# Fitting a nanobody to a DUF4325 protein

The target is a DUF4325 domain-containing protein from Alcaligenaceae, possibly just one domain of it: MFVHVLNYVQHCQTNADGDKIFNVIAPALLRGETVTVSFKGVISLPSSFVNSAFIPLLNDLSFEQIKKQLRFQDTNSQMNSMIKSRFDFEINRGFEAVH

The starting binder is a 126-residue nanobody: QVQLVESGGGLVQAGGSLRLSCAVSGRTLGNLANGWFRQAPGKEREFVAGIKGILGTTYVADSAKGRFTISRDNAKNSVYLQMDSLKPEDTALYYCAAAKYVYSPRVGDPGRYDYWGQGTQVTVSS

The two are predicted to dock like this:
């Protein structure tokens, strides 16, 4: 499955923008399909967008499954760092808080 | 935005049953992580059961396994805790909790839940 984000949202800024992308990609990912998300025409991603578009996949999928099935295209270093840091924080946060 | 209202608590004899309900408003239930927690006087709040994600995967604490069942009804936007074979040590204030997401190893961590109800009292007499 291929998703160009600007076909579904005007901007990748808010939680509501991210919710729309989540609703498009989640059914296919839950079926075991690979999804490629293109950010062509997008300059940057705030954490608000990433937190609603991708992070809630952790409710149903392991991080290993997400890494295998969810692919990104037309990204820059800011986008790659934001996505990676948000997932890394959520995977590891509870471990640090227990200490 | 998200609001949780518990009901169904009360006084019951040991061995009895109760069904707790949690009415969720402000967001569609099937896109949330939900948990039931309880707190007895002088004790820390503890995890009882959870249900989360589109798949509705369930989790039950060892102390409640085999006796309590968590479920949800998306049409009523409600989460339920069926409590069977109740014991005096189950006496507590029971809270419904919700979060947008909870990573599975953290489902029992109350710090991962953003929204809480006011609680419903369950009292089990010997």
């Amino acid at each position: 499955m291929f998703v160009h984000v600007l076909n579904y949202v005007q901007h990748c800024q808010t939680n509501a923008d991210g919710d729309k992308i989540f609703n498009v990609i989640a059914p296919a990912l839950l079926r075991g399909e690979t999804v490629t998300v293109s950010f062509k025409g997008v300059i940057s991603l705030p954490s608000s967008f990433v937190n609603s578009a991708f992070i809630p996949l952790l409710n149903d999928l392991s991080f290993e499954q997400i890494k295998k099935q969810l692919r990104f295209q037309d990204t820059n270093s800011q986008m790659n760092s934001m996505i990676k840091s948000r997932f890394d924080f959520e995977i590891n946060r509870g471990f640090e808080a227990v200490h | 935005q998200v609001q949780l209202v518990e009901s169904g608590g009360g006084l019951v004899q040991a061995g009895g049953s109760l069904r707790l309900s949690c009415a969720v408003s402000g967001r569609t239930l099937g896109n949330l992580a939900n948990g039931w927690f309880r707190q007895a006087p002088g004790k820390e709040r503890e995890f009882v059961a959870g249900i989360k994600g589109i798949l509705g995967t369930t989790y039950v604490a060892d102390s409640a396994k085999g006796r309590f069942t968590i479920s949800r009804d998306n049409a009523k936007n409600s989460v339920y805790l069926q409590m069977d074979s109740l014991k005096p040590e189950d006496t507590a204030l029971y809270y419904c909790a919700a979060a947008k997401y909870v990573y599975s190893p953290r489902v029992g961590d109350p710090g991962r839940y953003d929204y809480w109800g006011q609680g419903t009292q369950v009292t089990v007499s010997s």

The site is mostly helical. It includes a target stretch carrying N15, D19, F22, N23 and L30, a central patch from N51 to D60, and an edge around E90, R93 and G94. The nanobody meets it with CDR1, CDR2 and CDR3, numbered here sequentially rather than by an antibody scheme. All structures and changes in binding below are predictions, not measurements.

Each candidate carries mutations in the binder and is compared with the working design, the best one so far.

## The central patch and the D19 helix

What happens when K100E reverses a charge in CDR3? This candidate is predicted to boost binding greatly and becomes the working design. K100 offers only a backbone hydrogen bond to target N59. The glutamate keeps that bond and also rests against target N51, I55 and P56, so a shorter side chain without positive charge may suit this spot. Elsewhere, binder R27 settles against target D19 and S52, and binder T28 gains a backbone bond to D19, although binder L55 leaves target L30.

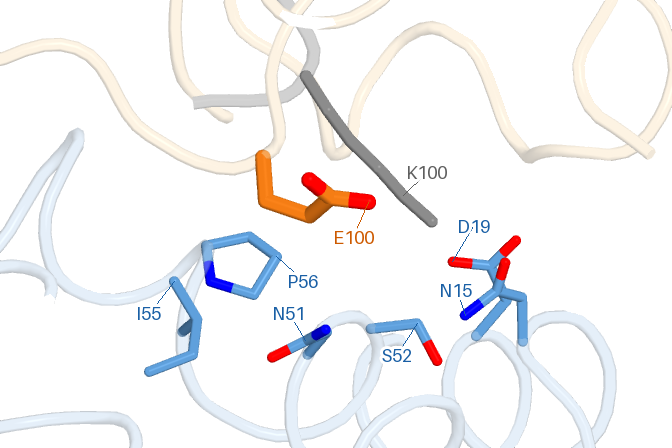
K100E is shown with target N51, I55 and P56, with the old side chain in gray, the new one in orange and target residues in blue. The close-ups each come from a single predicted structure, whose polar contacts are dashed; the text counts only contacts that most of the models share.

How does CDR1 respond to the greasier pair N31L+L32F? Predicted binding is sharply diminished. Binder N31 hydrogen-bonds to target D19 and N23 while lying against F22. Leucine touches D19 and F22 but has no polar group to make those bonds, and T28 loses its bond to D19 too. Position 32 only grazes target N59, before and after. Lost polar contacts are a plausible cause, though the phenylalanine may contribute.

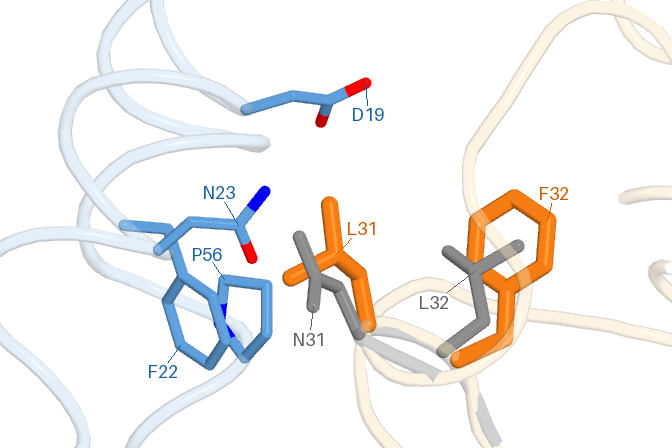
N31L+L32F is shown with target D19, F22, N23 and P56.

Can lysine stand in for arginine in R27K? The swap is predicted to diminish binding severely. R27 forms a salt bridge with target D19 and lies along N15 and S52, whereas lysine holds no steady contact. The nanobody shifts, gaining bonds to the backbone of target L58 and N59 but losing those from binder T28 and N31 to D19 and N23. Arginine's broad, flat guanidinium group seems to provide something that charge alone cannot.

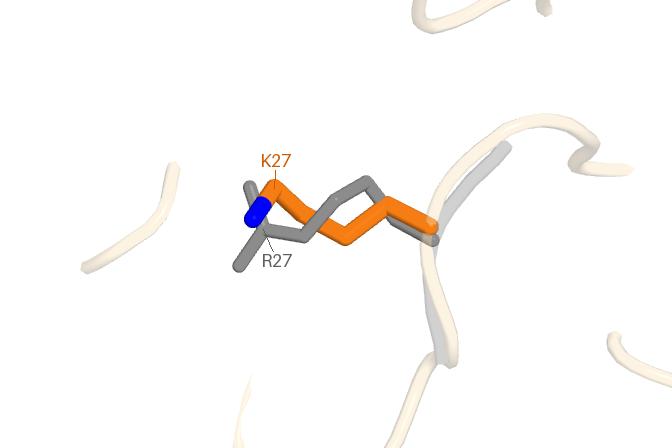
R27K is shown with the old binder laid onto the new pose and no target residue close enough to draw.

## CDR2 and the loops beside it

What does L55V do at the tip of CDR2? It leaves predicted binding essentially unchanged, and the working design keeps leucine. Valine gives up leucine's packing against target D60 but retains the backbone hydrogen bond to it. The main chain appears to matter more here than the reach of the side chain.

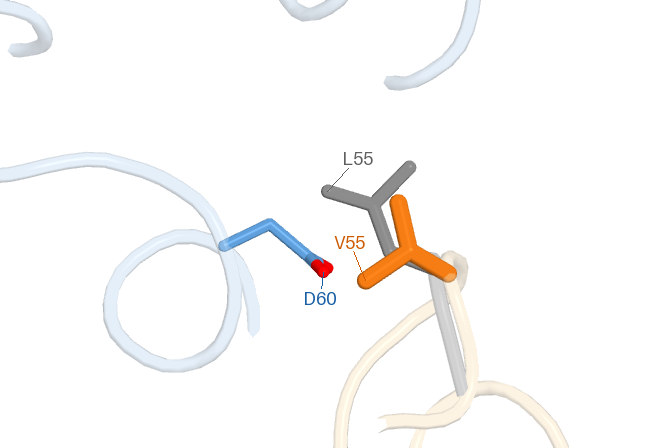
L55V is shown with target D60.

What comes of G53D+R112Y, which changes both CDR2 and CDR3? The pair is predicted to diminish binding drastically, and no reliable binding arrangement emerges. In the working design, G53 sits at the fringe of target N59 and D60, while R112 lies against target R93 and bonds to its backbone. An aspartate near D60 could bring crowding and charge repulsion, but without a trustworthy structure neither mutation can be singled out.

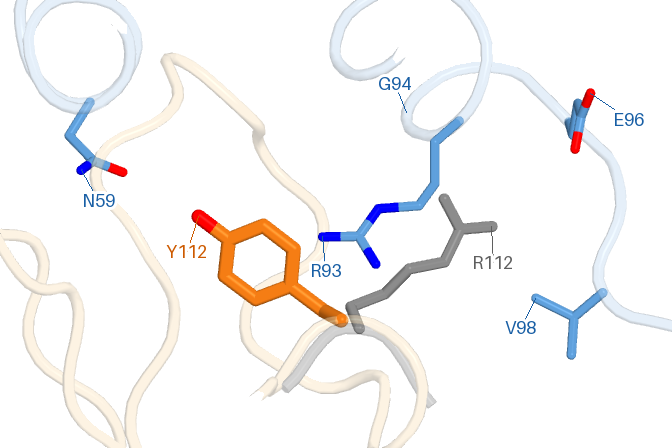
R112Y is shown on the earlier design's pose, with target R93, G94, E96 and V98.

How does the interface fare when Y103I+R112G trims CDR3? Here the prediction is for greatly diminished binding. Y103 covers target G94 and F95, while isoleucine reaches only G94. Glycine at 112 gives up arginine's packing and hydrogen bond, hardly meeting target R93, and binder R106 now lies near that like-charged residue. Both mutations remove contact from the same edge, which may explain their joint cost.

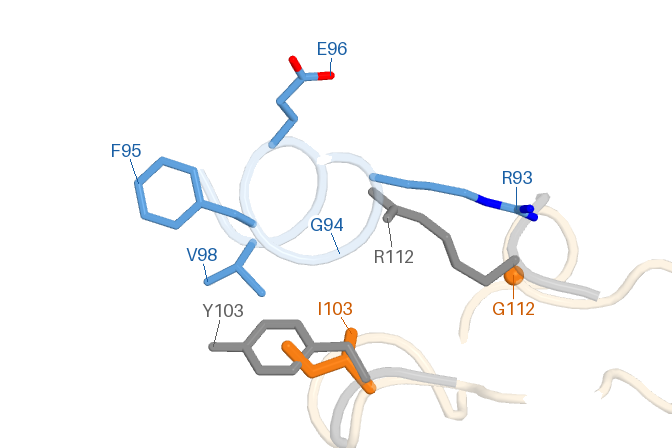
Y103I+R112G is shown with target R93, G94 and F95.

What if G53H alone puts a ring where there was no side chain? Binding is predicted to be much diminished. Histidine makes contacts that glycine cannot, pressing on target F22 and N59 and hydrogen-bonding to D60. Yet binder I54 and L55 both lose their backbone bonds to D60. The ring probably props the loop away from the target, so a residue can gain contacts while its neighbours lose more valuable ones.

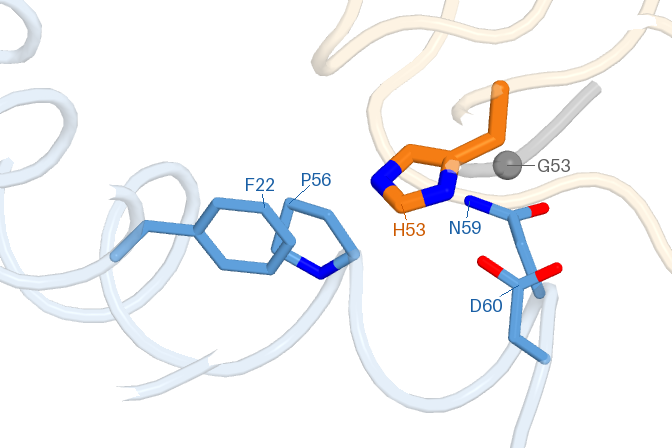
G53H is shown with target F22, P56, N59 and D60.

## CDR1 and the edge around R93

How do the small polar residues of N31S+L32D suit CDR1? They are predicted to diminish binding heavily, and the nanobody finds no dependable placement. Before the change, N31 bonds to target D19 and N23, while L32 scarcely reaches target N59. A leucine with so little target contact may instead support its own loop, a role that aspartate would fill poorly. This candidate alone cannot separate the mutations.

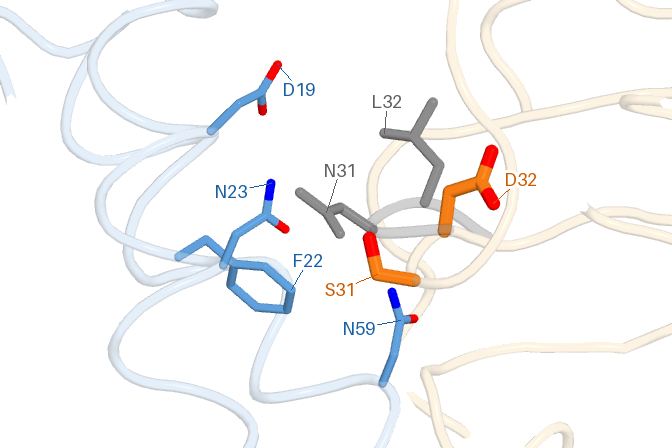
N31S+L32D is shown with target D19, F22, N23 and N59.

What is the effect of Y103I+D109R? This combination is predicted to diminish binding. The isoleucine has no lasting target contact, so tyrosine's cover over target G94 and F95 disappears. Position 109 makes no steady contact as either aspartate or arginine. The missing ring is the visible loss, although the charge reversal could act indirectly.

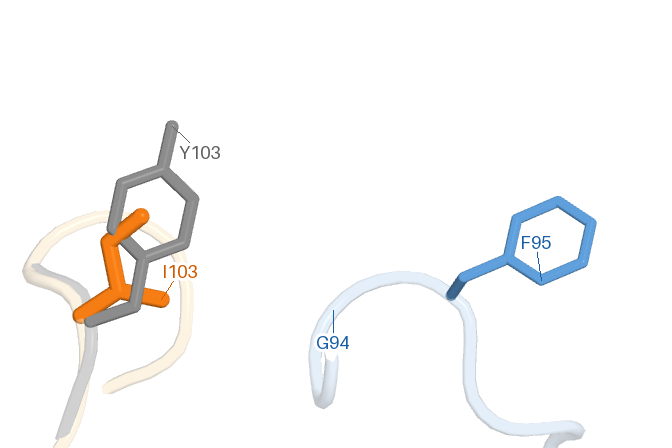
Y103I is shown with target G94 and F95.

Where does I54V+R112W lead, with one side chain shrinking and another growing? It is predicted to boost binding, and both mutations enter the working design. Valine preserves isoleucine's packing on target F22 and L30 and its backbone bond to D60. Tryptophan gives up arginine's bond to the backbone of target R93 but lies across both R93 and G94. A broad, uncharged ring plausibly suits a positively charged neighbour, though neither mutation is tested alone.

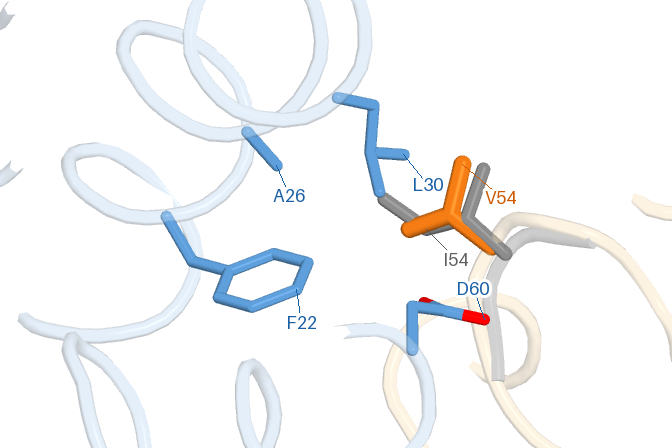
I54V is shown with target F22, A26, L30 and D60.

## Around F22, P56 and N59

What follows when G53Y+Y101I adds a tyrosine to CDR2 and removes one from CDR3? A steep fall in binding is predicted, with no credible docked structure. Y101 ordinarily lies against target L58, N59 and E90, and isoleucine may cover that surface less well. Meanwhile, position 53 receives another bulky ring. The histidine result makes crowding there a reasonable suspicion, without clearing Y101I.

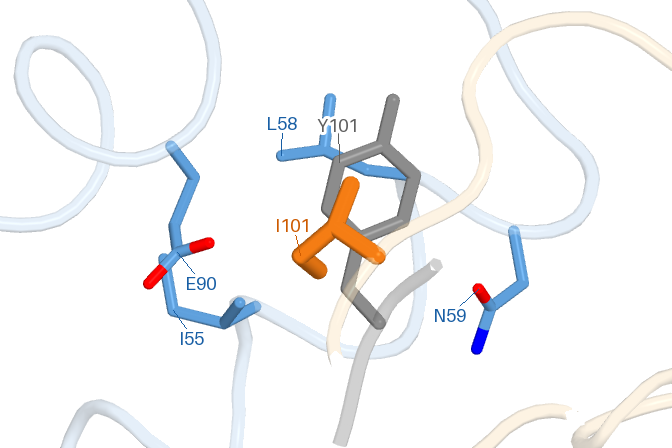
Y101I is shown with target I55, L58, N59 and E90.

What does the extra bulk of N31Q+A33F do? It is predicted to diminish binding substantially. Glutamine keeps the bond to target D19 and touches F22 and P56, but loses asparagine's bond to N23. Phenylalanine, like alanine, only brushes target N59. Binder R27 gains a bond to target N15 but loses its packing on D19 and S52, and T28 loses its backbone bond to D19. Either larger residue might be unsettling CDR1.

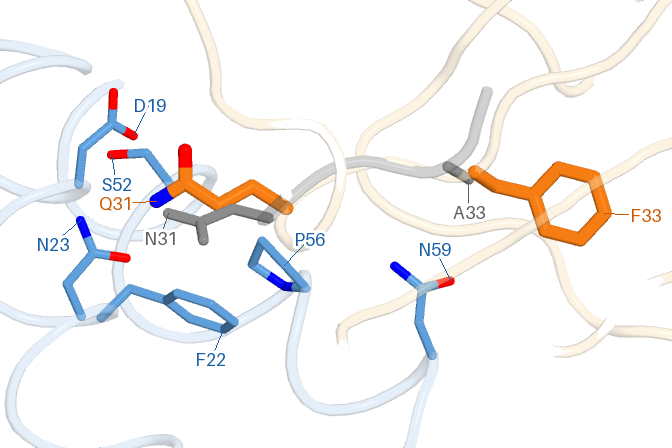
N31Q+A33F is shown with target D19, F22, N23, S52, P56 and N59.

And what about N31S by itself? Predicted binding holds about level, so asparagine stays. Serine still bonds to target D19 and touches F22, now along with P56. It loses the bond to target N23, but binder T28 picks up bonds to N23 and D19, apparently compensating. This points to L32D as the likelier problem in N31S+L32D, although the working design has changed since then.

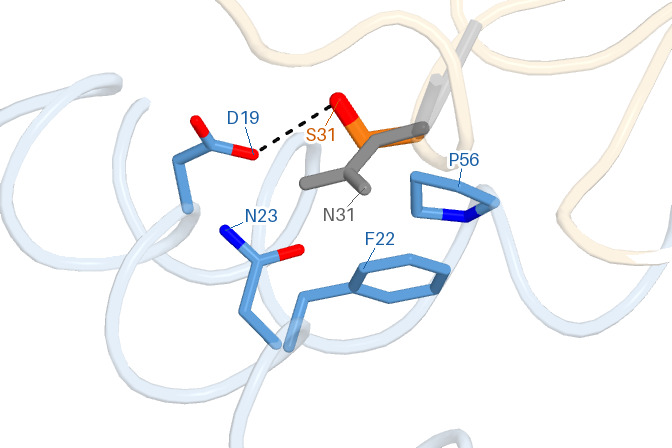
N31S is shown with target D19, F22, N23 and P56.

Does it matter if T28V replaces a hydroxyl with a methyl group? The predicted effect on binding is negligible, and threonine remains. Valine keeps the backbone bond to target D19 and adds some packing against it. A bond made by the main chain can survive a swap between similarly shaped side chains, as it does here.

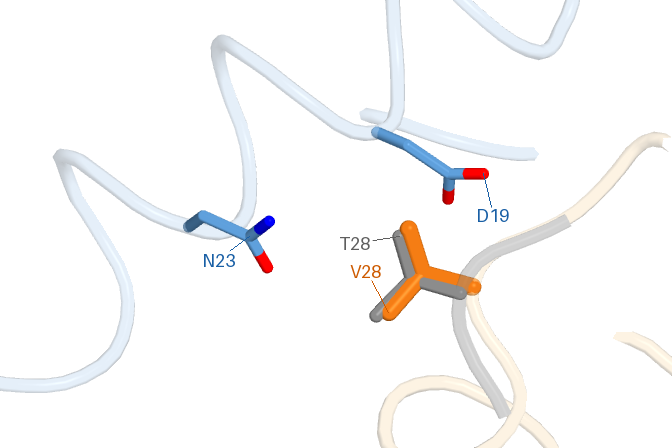
T28V is shown with target D19 and N23.

## CDR3 and the F22–L30 patch

How does E100N+G111S play out in CDR3? The prediction is a boost in binding, and this becomes the working design. Asparagine keeps glutamate's contact with target N51 and backbone bond to N59, while letting go of P56. Serine keeps glycine's backbone bond to target R93. These contacts do not explain the gain, which cannot be assigned to either mutation. Evidently, though, position 100 need not be negative.

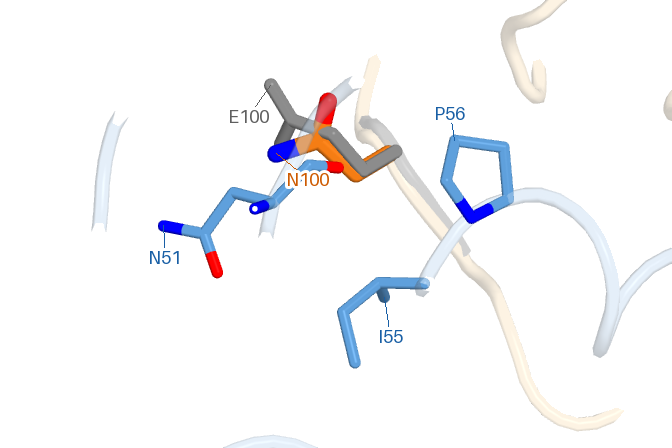
E100N is shown with target N51, I55 and P56.

What happens with Y103L+R106K? These mutations are predicted to diminish binding markedly. Leucine abandons tyrosine's contact with target G94 and makes a backbone bond to N59 instead, while lysine loses arginine's faint touch on target A97. The whole binder shifts: its Y101 and V102 gain contacts in the central patch, but R27 loses its packing on target N15, D19 and S52. Y103 may help hold the nanobody's orientation, although it is never changed alone.

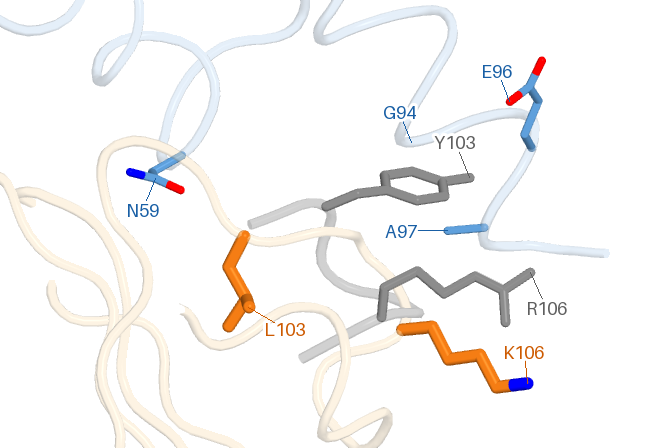
Y103L+R106K is shown with target N59, G94, E96 and A97.

What does V54R+Y101L bring? Binding is predicted to diminish, so the working design stands. Arginine retains valine's contacts with target F22, L30 and D60 and adds a hydrogen bond to N23. Leucine keeps tyrosine's contacts with target L58, N59 and E90 and adds I55. However, binder K52 loses its packing on target N59, N100 leaves N51, and S111 loses its bond to R93. Those losses may outweigh the local gains, and a charge beside a hydrophobic patch could carry its own cost.

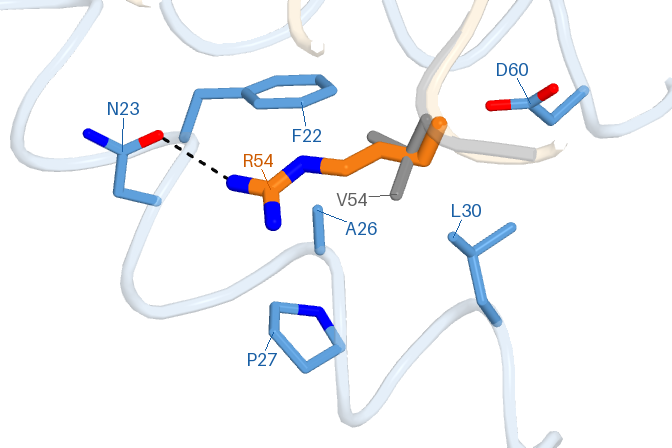
V54R is shown with target F22, N23, A26, L30 and D60.

## What this target wants

The best design overall carries I54V+K100N+G111S+R112W. It is predicted to bind far better than the start, with a confidently modelled interface: QVQLVESGGGLVQAGGSLRLSCAVSGRTLGNLANGWFRQAPGKEREFVAGIKGVLGTTYVADSAKGRFTISRDNAKNSVYLQMDSLKPEDTALYYCAAANYVYSPRVGDPSWYDYWGQGTQVTVSS

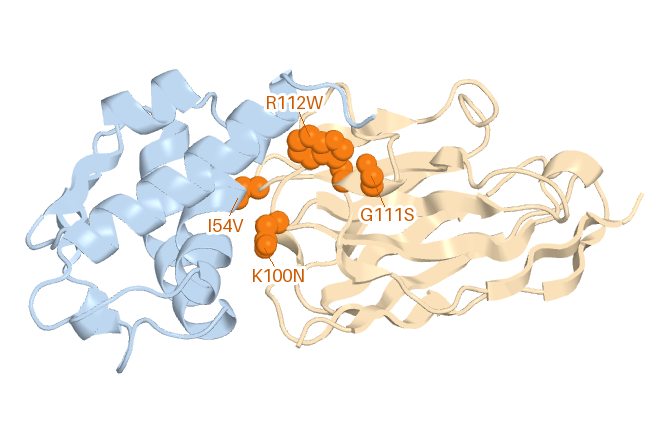
The whole final complex is shown with the target in pale blue, the binder in pale orange and side chains that differ from the start as orange spheres.

In CDR1, the predictions favor arginine at 27 against target N15, D19 and S52, and a small hydrogen-bonding residue, asparagine or serine, at 31 beside D19 and F22. Position 28 accepts threonine or valine. L32 and A33 are best retained, though the evidence comes only from paired mutations.

In CDR2, they favor glycine at 53, which appears to let the backbone of 54 and 55 reach target D60. A compact hydrophobic residue at 54 suits target F22 and L30, and either leucine or valine serves at 55.

In CDR3, they favor asparagine or glutamate over lysine at 100, with the backbone of 100 and 102 bonding to target N59. The best design keeps tyrosines at 101 and 103, and places S111 and W112 against target R93, with the tryptophan also covering G94. Support for these aromatic residues and the serine comes from combined changes.

The predictions argue against lysine at 27, bulk at 53, enlarging or charging the residues at 31–33, and stripping large side chains from the edge near target G94. Above all, they disfavor new local contacts that come at the expense of the established ones to target D19, D60 and R93.